# Minibinder mutations against a bacterial PqqD family protein

Target, a bacterial PqqD family protein: MKRNTDFMLREIAGEVVLVPTGQATQNFNGMITLNEVAAFIWKNLDEAGSKEKLVSMILDEFEVEEEIARRDVEGFVGALKEHGMVEES

Starting design, a 70-residue minibinder: HKREPEEDEFYGGLYFVGEGMNSPEFREKALRWLRRHRRKMRIVIEAVIEEFGERNPELKRNLEEVLRLL

Backbone model:
Amino acid sequence: MKRNTDFMLREIAGEVVLVPTGQATQNFNGMITLNEVAAFIWKNLDEAGSKEKLVSMILDEFEVEEEIARRDVEGFVGALKEHGMVEES
Amino acid sequence: HKREPEEDEFYGGLYFVGEGMNSPEFREKALRWLRRHRRKMRIVIEAVIEEFGERNPELKRNLEEVLRLL
């Protein structure tokens, strides 16, 4: 499971955004804002390699309950896959 | 959608700004979120247009429309 490298990450005024470039511009021409947890997931997605690892990393980094972390990971990774932002299952 | 999604946690913390604004339901949620931080979001959107807009005119146009709606 790896990020689509056609989405460029920028941090502007304390906000994290993803901007499509290259072939990604054929499917989406806007920007994507990420909250703190979503940004953490995106930044660690390649290293984690799996949803289970992402949940573990979130529990180590944030003060959240496991149920919430699991929902956030499932929802965010699911949205990324739906929009072609993650390249393999 | 999730059982207990917070309004600010839409799509697991993803907000599609610009092209996604064409969906009435998504548009209202995205605008409400953006307007909560209106001044900051103008700075962000303008910076994205400045860096990426010349190479992607469609991106620039879509984000300029968002600025008008803020």

The binder's strand pairs with the target strand around M31 and T33. Its second helix lies across target R10, I12, E15, V19 and M31, while its third helix meets the target loop at N29 and G30. All structures and binding changes here are computed predictions, not measurements. Each trial mutates the running best and is compared with it.

## The paired strand and the N-terminal loop

Q: Would you keep the Y15R variant or drop it?

A: Keep it; predicted binding improves. Tyrosine and arginine at this strand position make the same backbone hydrogen bond with target T33. Elsewhere, binder F16 loses contact with target M85, and binder W33 with target T33, so the contacts do not explain the gain. Y15R enters the running best.

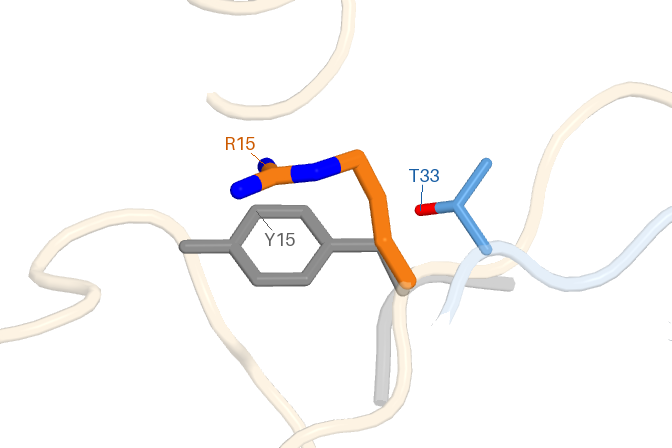
Y15R beside target T33, with the old side chain in gray, the new one in orange and the target in blue. These views use one predicted model apiece and draw its polar contacts as dashes; only those that persist from model to model count as bonds in the text.

Q: Would E4Y together with Y11E disrupt binding to the target?

A: No, the pair is predicted to enhance binding. Both positions lie in the binder's N-terminal loop. E4 has no lasting contact, whereas Y4 nestles against target V37, F62, V64, I68 and D72 and hydrogen-bonds to D72. Binder K2 also gains backbone hydrogen bonds with target E61 and E63 and a salt bridge to E61. Y11E gives up only a glancing contact with target A79 and H83.

Tyrosine suits a hydrophobic patch with a polar rim, so Y4 plausibly anchors the loop, but neither mutation is tested alone. Both are carried forward.

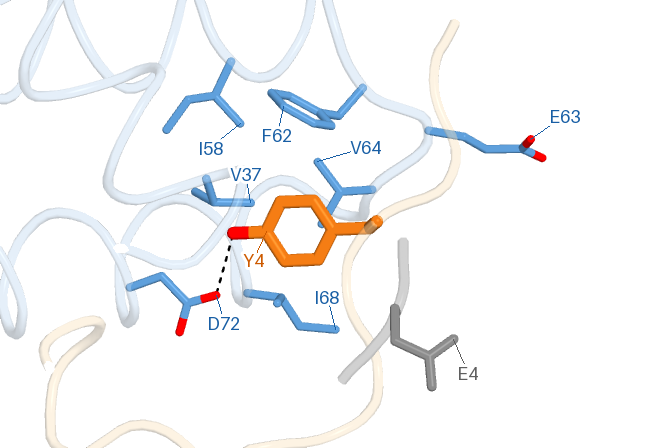
E4Y among target V37, F62, V64, I68 and D72, with the old binder laid onto the new pose.

## The second helix

Q: Tighter or looser binding after I43L?

A: Neither, really, in the prediction. Binder I43 only grazes target I12 and A13, and leucine grazes just I12. Exchanging similar hydrophobic side chains at the margin probably changes little, and the running best keeps I43.

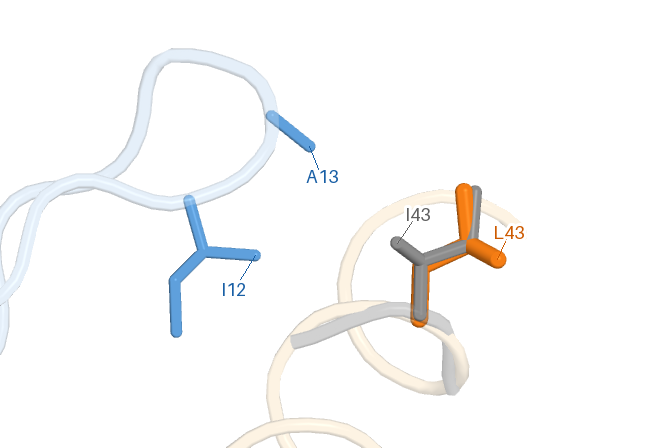
I43L near target I12 and A13.

Q: Does A47I weaken the interaction between the binder and the target?

A: No, the modelled interaction is essentially unaffected. Alanine already rests against target I12, and the larger isoleucine finds no additional partner, while binder E19 loses its packing against target N29. There seems to be room for bulk here but no reward for it. A47 stays.

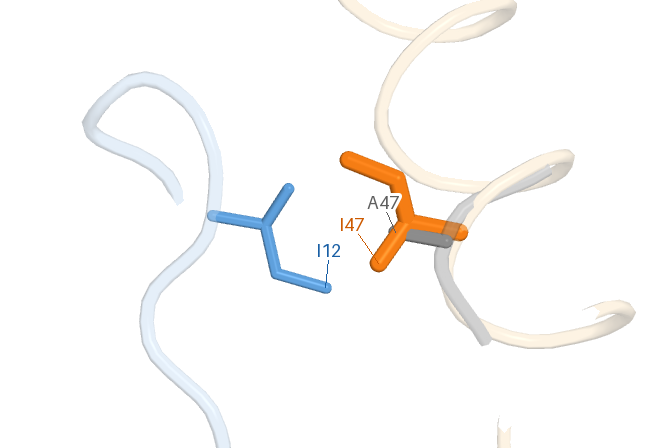
A47I beside target I12.

Q: In which direction does M41R push binding?

A: Nowhere; predicted binding stays put. The methionine brushes target E15, M31 and T33, whereas arginine lies against E15 and forms a salt bridge. Other contacts shift both ways: binder W33 regains target T33, but binder R15 loses a hydrogen bond to it. The new bridge may add little because binder K40 already pairs with target E15. M41 is retained.

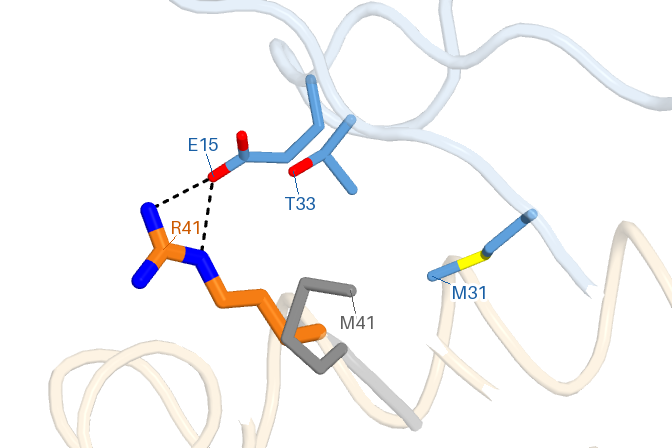
M41R with target E15, M31 and T33.

## The third helix and the loop after the strand

Q: What effect do E19A and L59I together have on the binder's affinity for the target?

A: They have no discernible effect on computed affinity. In the binder's loop, E19A trades packing and a backbone-directed hydrogen bond at target N29 for contact with target F28. In the third helix, L59I keeps target N29 and exchanges G30 for P20. The mutations may each be neutral or may cancel, and neither is carried forward.

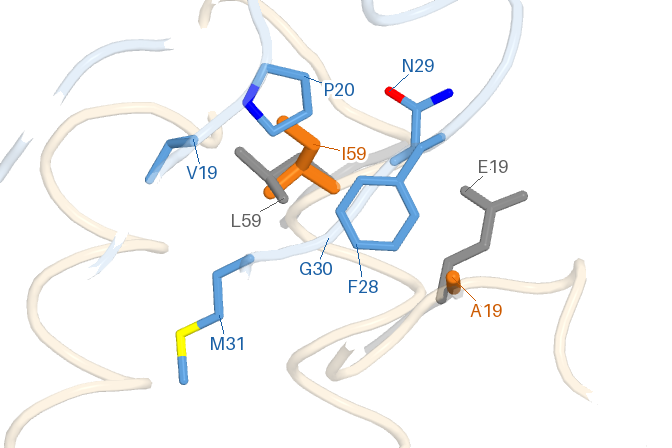
L59I and E19A around target P20, F28, N29 and G30.

Q: Would you keep or drop a variant carrying E58D and L59P?

A: Drop it; predicted binding suffers. The shorter aspartate at binder position 58 scarcely reaches target N29, against which glutamate rests. Proline at 59 touches target T25 and N29 in place of N29 and G30. Neighbouring binder residues gain some contacts, but E19 loses its hold on target N29. Proline lacks a backbone NH and may distort the third helix, although its effect cannot be separated from that of E58D.

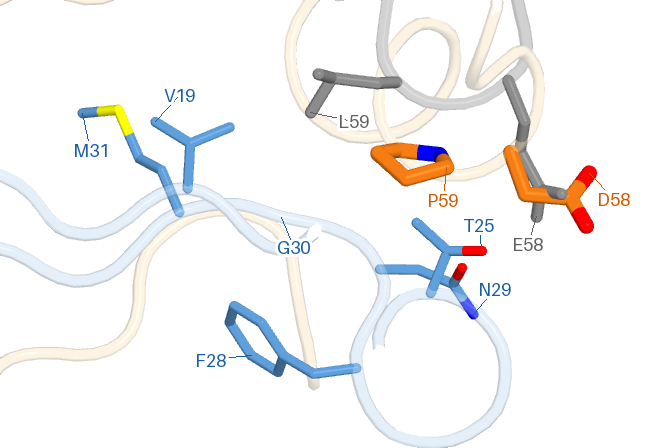
L59P and E58D around target T25, N29 and G30.

## In and beside the first helix

Q: Would M21E disrupt binding to the target?

A: No, binding looks undisturbed in the model. Binder M21, in the loop before the first helix, only skims target H83, and glutamate makes no persistent contact. The position appears peripheral enough to accept a charge. The running best is unchanged.

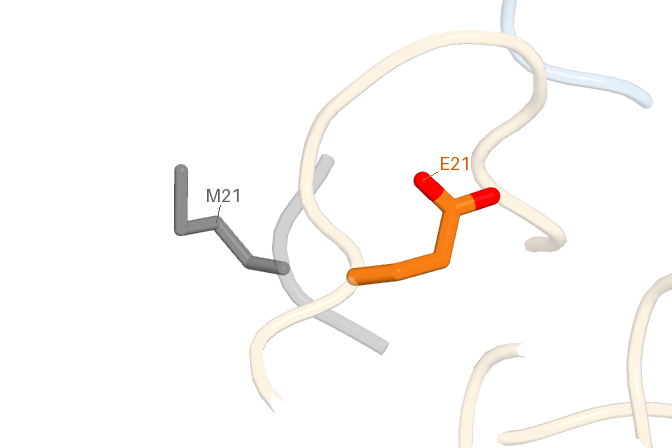
M21E, with the old binder laid onto the new pose and no target residue close enough to draw.

Q: Is binding tighter or looser after A30I?

A: Tighter, as modelled. Neither alanine nor isoleucine at this first-helix position has a stable contact with the target. Elsewhere, binder R15 gains packing against target N35 and binder W33 against target T33, while binder L63 leaves target M31. The larger hydrophobic side chain may adjust the binder's own packing and so reposition its interface, though that is an inference. A30I joins the running best.

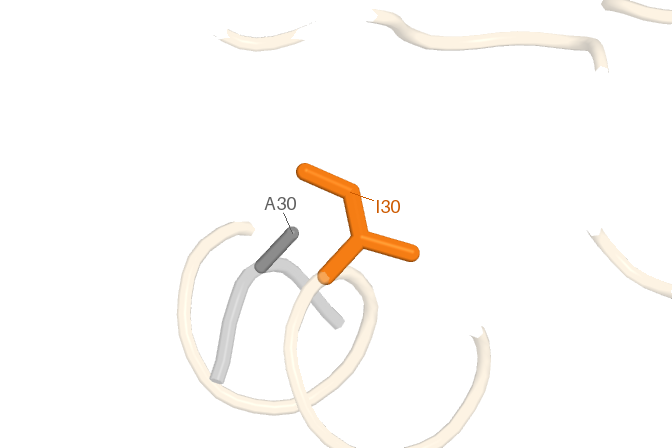
A30I, with no target residue close enough to draw.

## Along the N-terminal loop

Q: Does D8H weaken the interaction?

A: Yes, it weakens the predicted interaction. Binder D8 hydrogen-bonds to target N35, whereas histidine makes only faint contact with N35 and D72. The packing of binder R15 on target N35 and of binder W33 on target T33 also disappears. A compact carboxylate is a good acceptor for an asparagine amide, and it probably steadies this region. D8 stays.

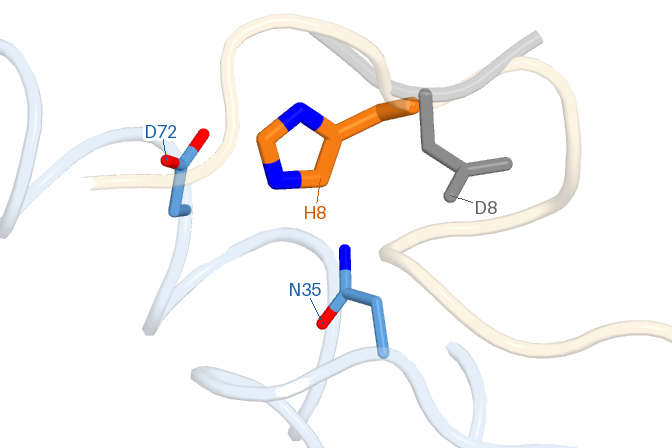
D8H near target N35 and D72.

Q: Which way does H1P push binding?

A: Neither way; computed binding holds level. Binder H1 hydrogen-bonds to the backbone of target L59 and D60 and lies along D60 through E63. Proline keeps only the packing against target F62 and E63. The lost bonds seem dispensable, perhaps because binder K2 and Y4 already secure this end of the chain. The running best keeps H1.

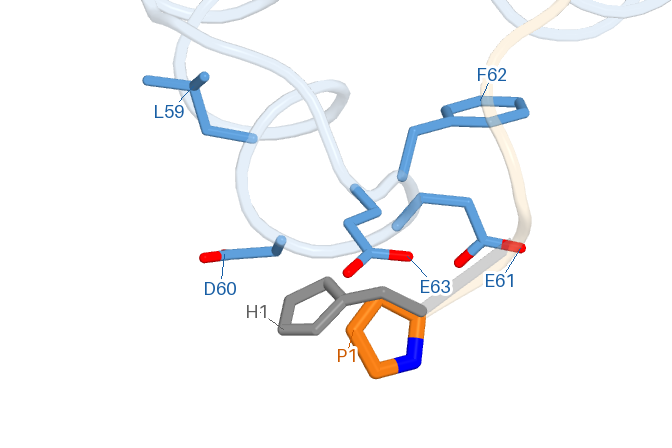
H1P alongside target L59, D60, E61, F62 and E63.

Q: How does R3K affect the binder's affinity for the target?

A: Predicted affinity shows no discernible change. Arginine and lysine both make marginal contact with target E36 and F62. The mutation preserves a long, positively charged side chain at a lightly engaged position, which likely explains the tolerance. R3 remains.

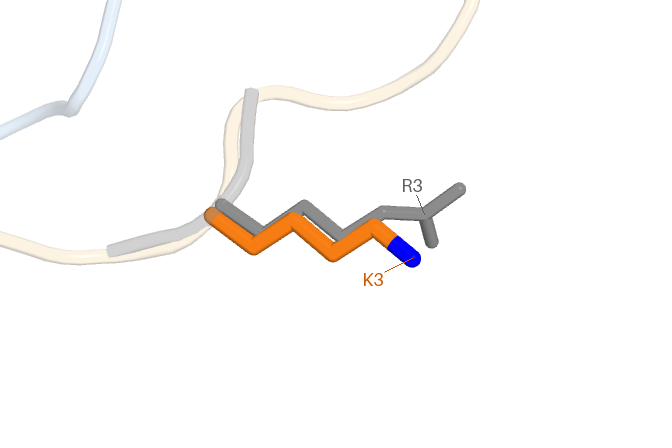
R3K, with no target residue near enough to be shown.

## The strand and its flanking contacts

Q: Would you keep the variant with R15F and F16Y, or drop it?

A: Drop it; predicted binding suffers greatly. Phenylalanine at binder position 15 preserves the backbone hydrogen bond with target T33 but loses arginine's packing against T33 and N35. Tyrosine at 16 keeps the contacts with target F28, I32 and H83 and adds a hydrogen bond to H83. Binder D8 loses its bond to target N35, as does binder H1 to the backbone of target L59.

The first trial also favors arginine over an aromatic ring at 15, so R15F is a reasonable suspect. The added hydroxyl at 16 could carry its own cost, however, and this pair cannot divide the blame.

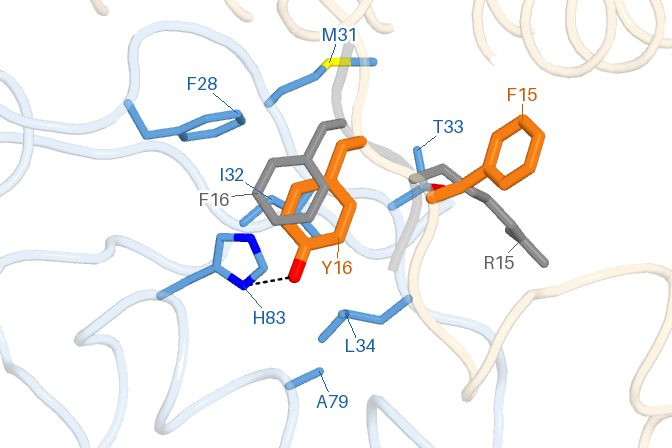
F16Y and R15F with target F28, I32, T33 and H83.

Q: Would E51D disrupt binding?

A: No, predicted binding appears undisturbed. On the second helix, binder E51 both lies against target R10 and forms a salt bridge with it. The shorter aspartate gives up the packing but keeps the bridge, which suggests that either acid has enough reach. The running best retains E51.

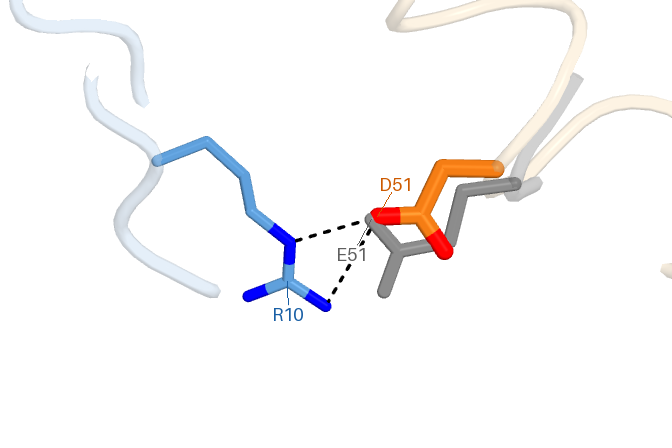
E51D beside target R10.

Q: Tighter or looser binding after D8Y and N56F?

A: Looser, by prediction. Both mutations put an aromatic ring in place of a small polar residue in a binder loop. D8Y exchanges the hydrogen bond to target N35 for packing against target D72, and binder R15 also loses N35. N56F exchanges the hydrogen bond to target N29 for packing against target T21 and T25. The result agrees with D8H in suggesting that the bond to N35 matters, though N56F may contribute too. Neither is kept.

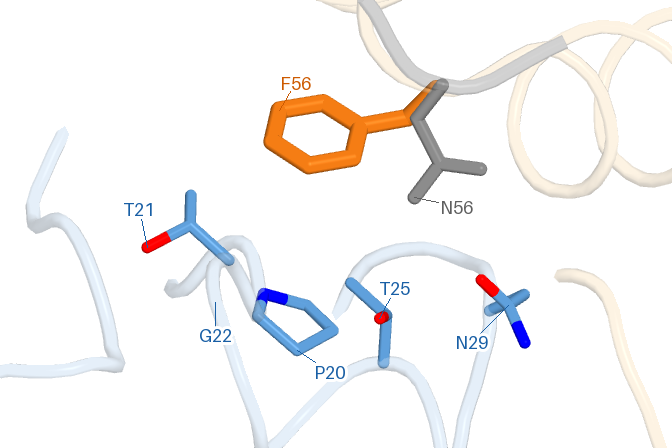
N56F near target T21, T25 and N29.

Q: Does V17W weaken the interaction between the binder and the target?

A: Yes, the modelled interaction is far weaker. Like valine, tryptophan on the binder's strand pairs with the backbone of target M31 and rests against that residue, and it adds packing and a hydrogen bond to target T33. Farther away, binder F10 gains target L34 and N35 and binder L63 gains target M31, but binder D8 loses its bond to N35 and binder L14 leaves target A79. The bulky ring plausibly forces a rearrangement that costs more than the new contacts return. V17 stays.

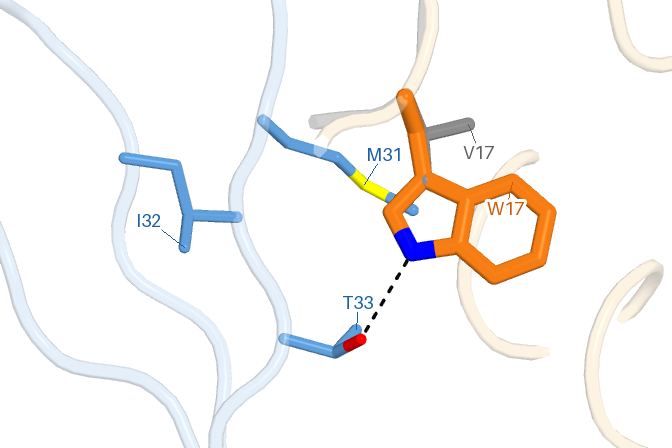
V17W against target M31, I32 and T33.

Q: In which direction do F16E and V44D push binding?

A: Steeply downward, in the prediction. F16E removes the strand's ring from target F28, I32 and H83, and the glutamate turns to hydrogen-bond with the backbone of target N29 and G30. On the second helix, V44D keeps target I12 and gains a bond to the backbone of target A13, but loses E15 and M31. Among other shifts, binder D8 again lets go of target N35.

Both mutations place a negative charge at a largely hydrophobic contact, where shedding water is costly. That is a likely cause, though their separate shares are unknown. Neither is carried forward.

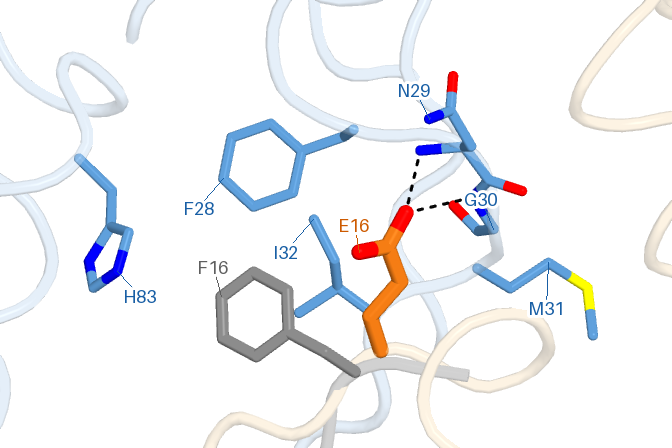
F16E among target F28, N29, G30, I32 and H83.

## The whole interface

The best design overall carries E4Y, Y11E, Y15R and A30I. It is predicted to bind far better than the start, and its interface is modelled with confidence.

Final design: HKRYPEEDEFEGGLRFVGEGMNSPEFREKILRWLRRHRRKMRIVIEAVIEEFGERNPELKRNLEEVLRLL

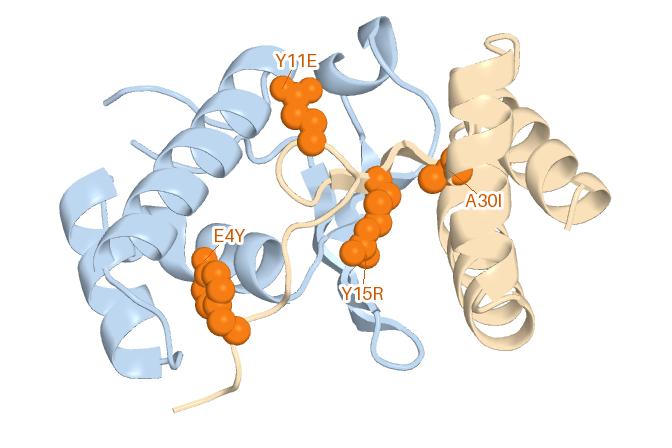
The final complex, with the target in pale blue, the binder in pale orange and side chains that differ from the start as orange spheres.

The predictions favor a binder that pairs its backbone with target M31, T33 and N35 through positions 17, 15 and 13. Along that stretch they prefer arginine to tyrosine at 15 and compact valine to tryptophan at 17, with phenylalanine at 16 facing target F28, I32 and H83. On the second helix, hydrophobic V44, V48 and F52 cover target I12, V19 and M31, flanked by binder K40 opposite target E15 and an acid at 51 opposite target R10.

In the N-terminal loop, the favored design sets tyrosine at 4 into the patch around target V37 and F62, and aspartate at 8 within hydrogen-bonding reach of target N35. Binder E11 arrives together with Y4, but it sits near the like-charged target E82 and its own value is unknown. Isoleucine is preferred to alanine at 30 despite lying off the interface, while positions 1, 3, 21, 41, 43 and 47 accept the mutations tried without benefit.

The predictions argue against a bulky ring at 17 and against giving up the hydrogen bond at 8. With less certainty, since the evidence comes from paired mutations, they also disfavor acids at 16 and 44, proline at 59 alongside aspartate at 58, and phenylalanine at 15 alongside tyrosine at 16. An added hydrogen bond or salt bridge is not enough by itself to improve predicted binding, so each should be weighed against the contacts it displaces.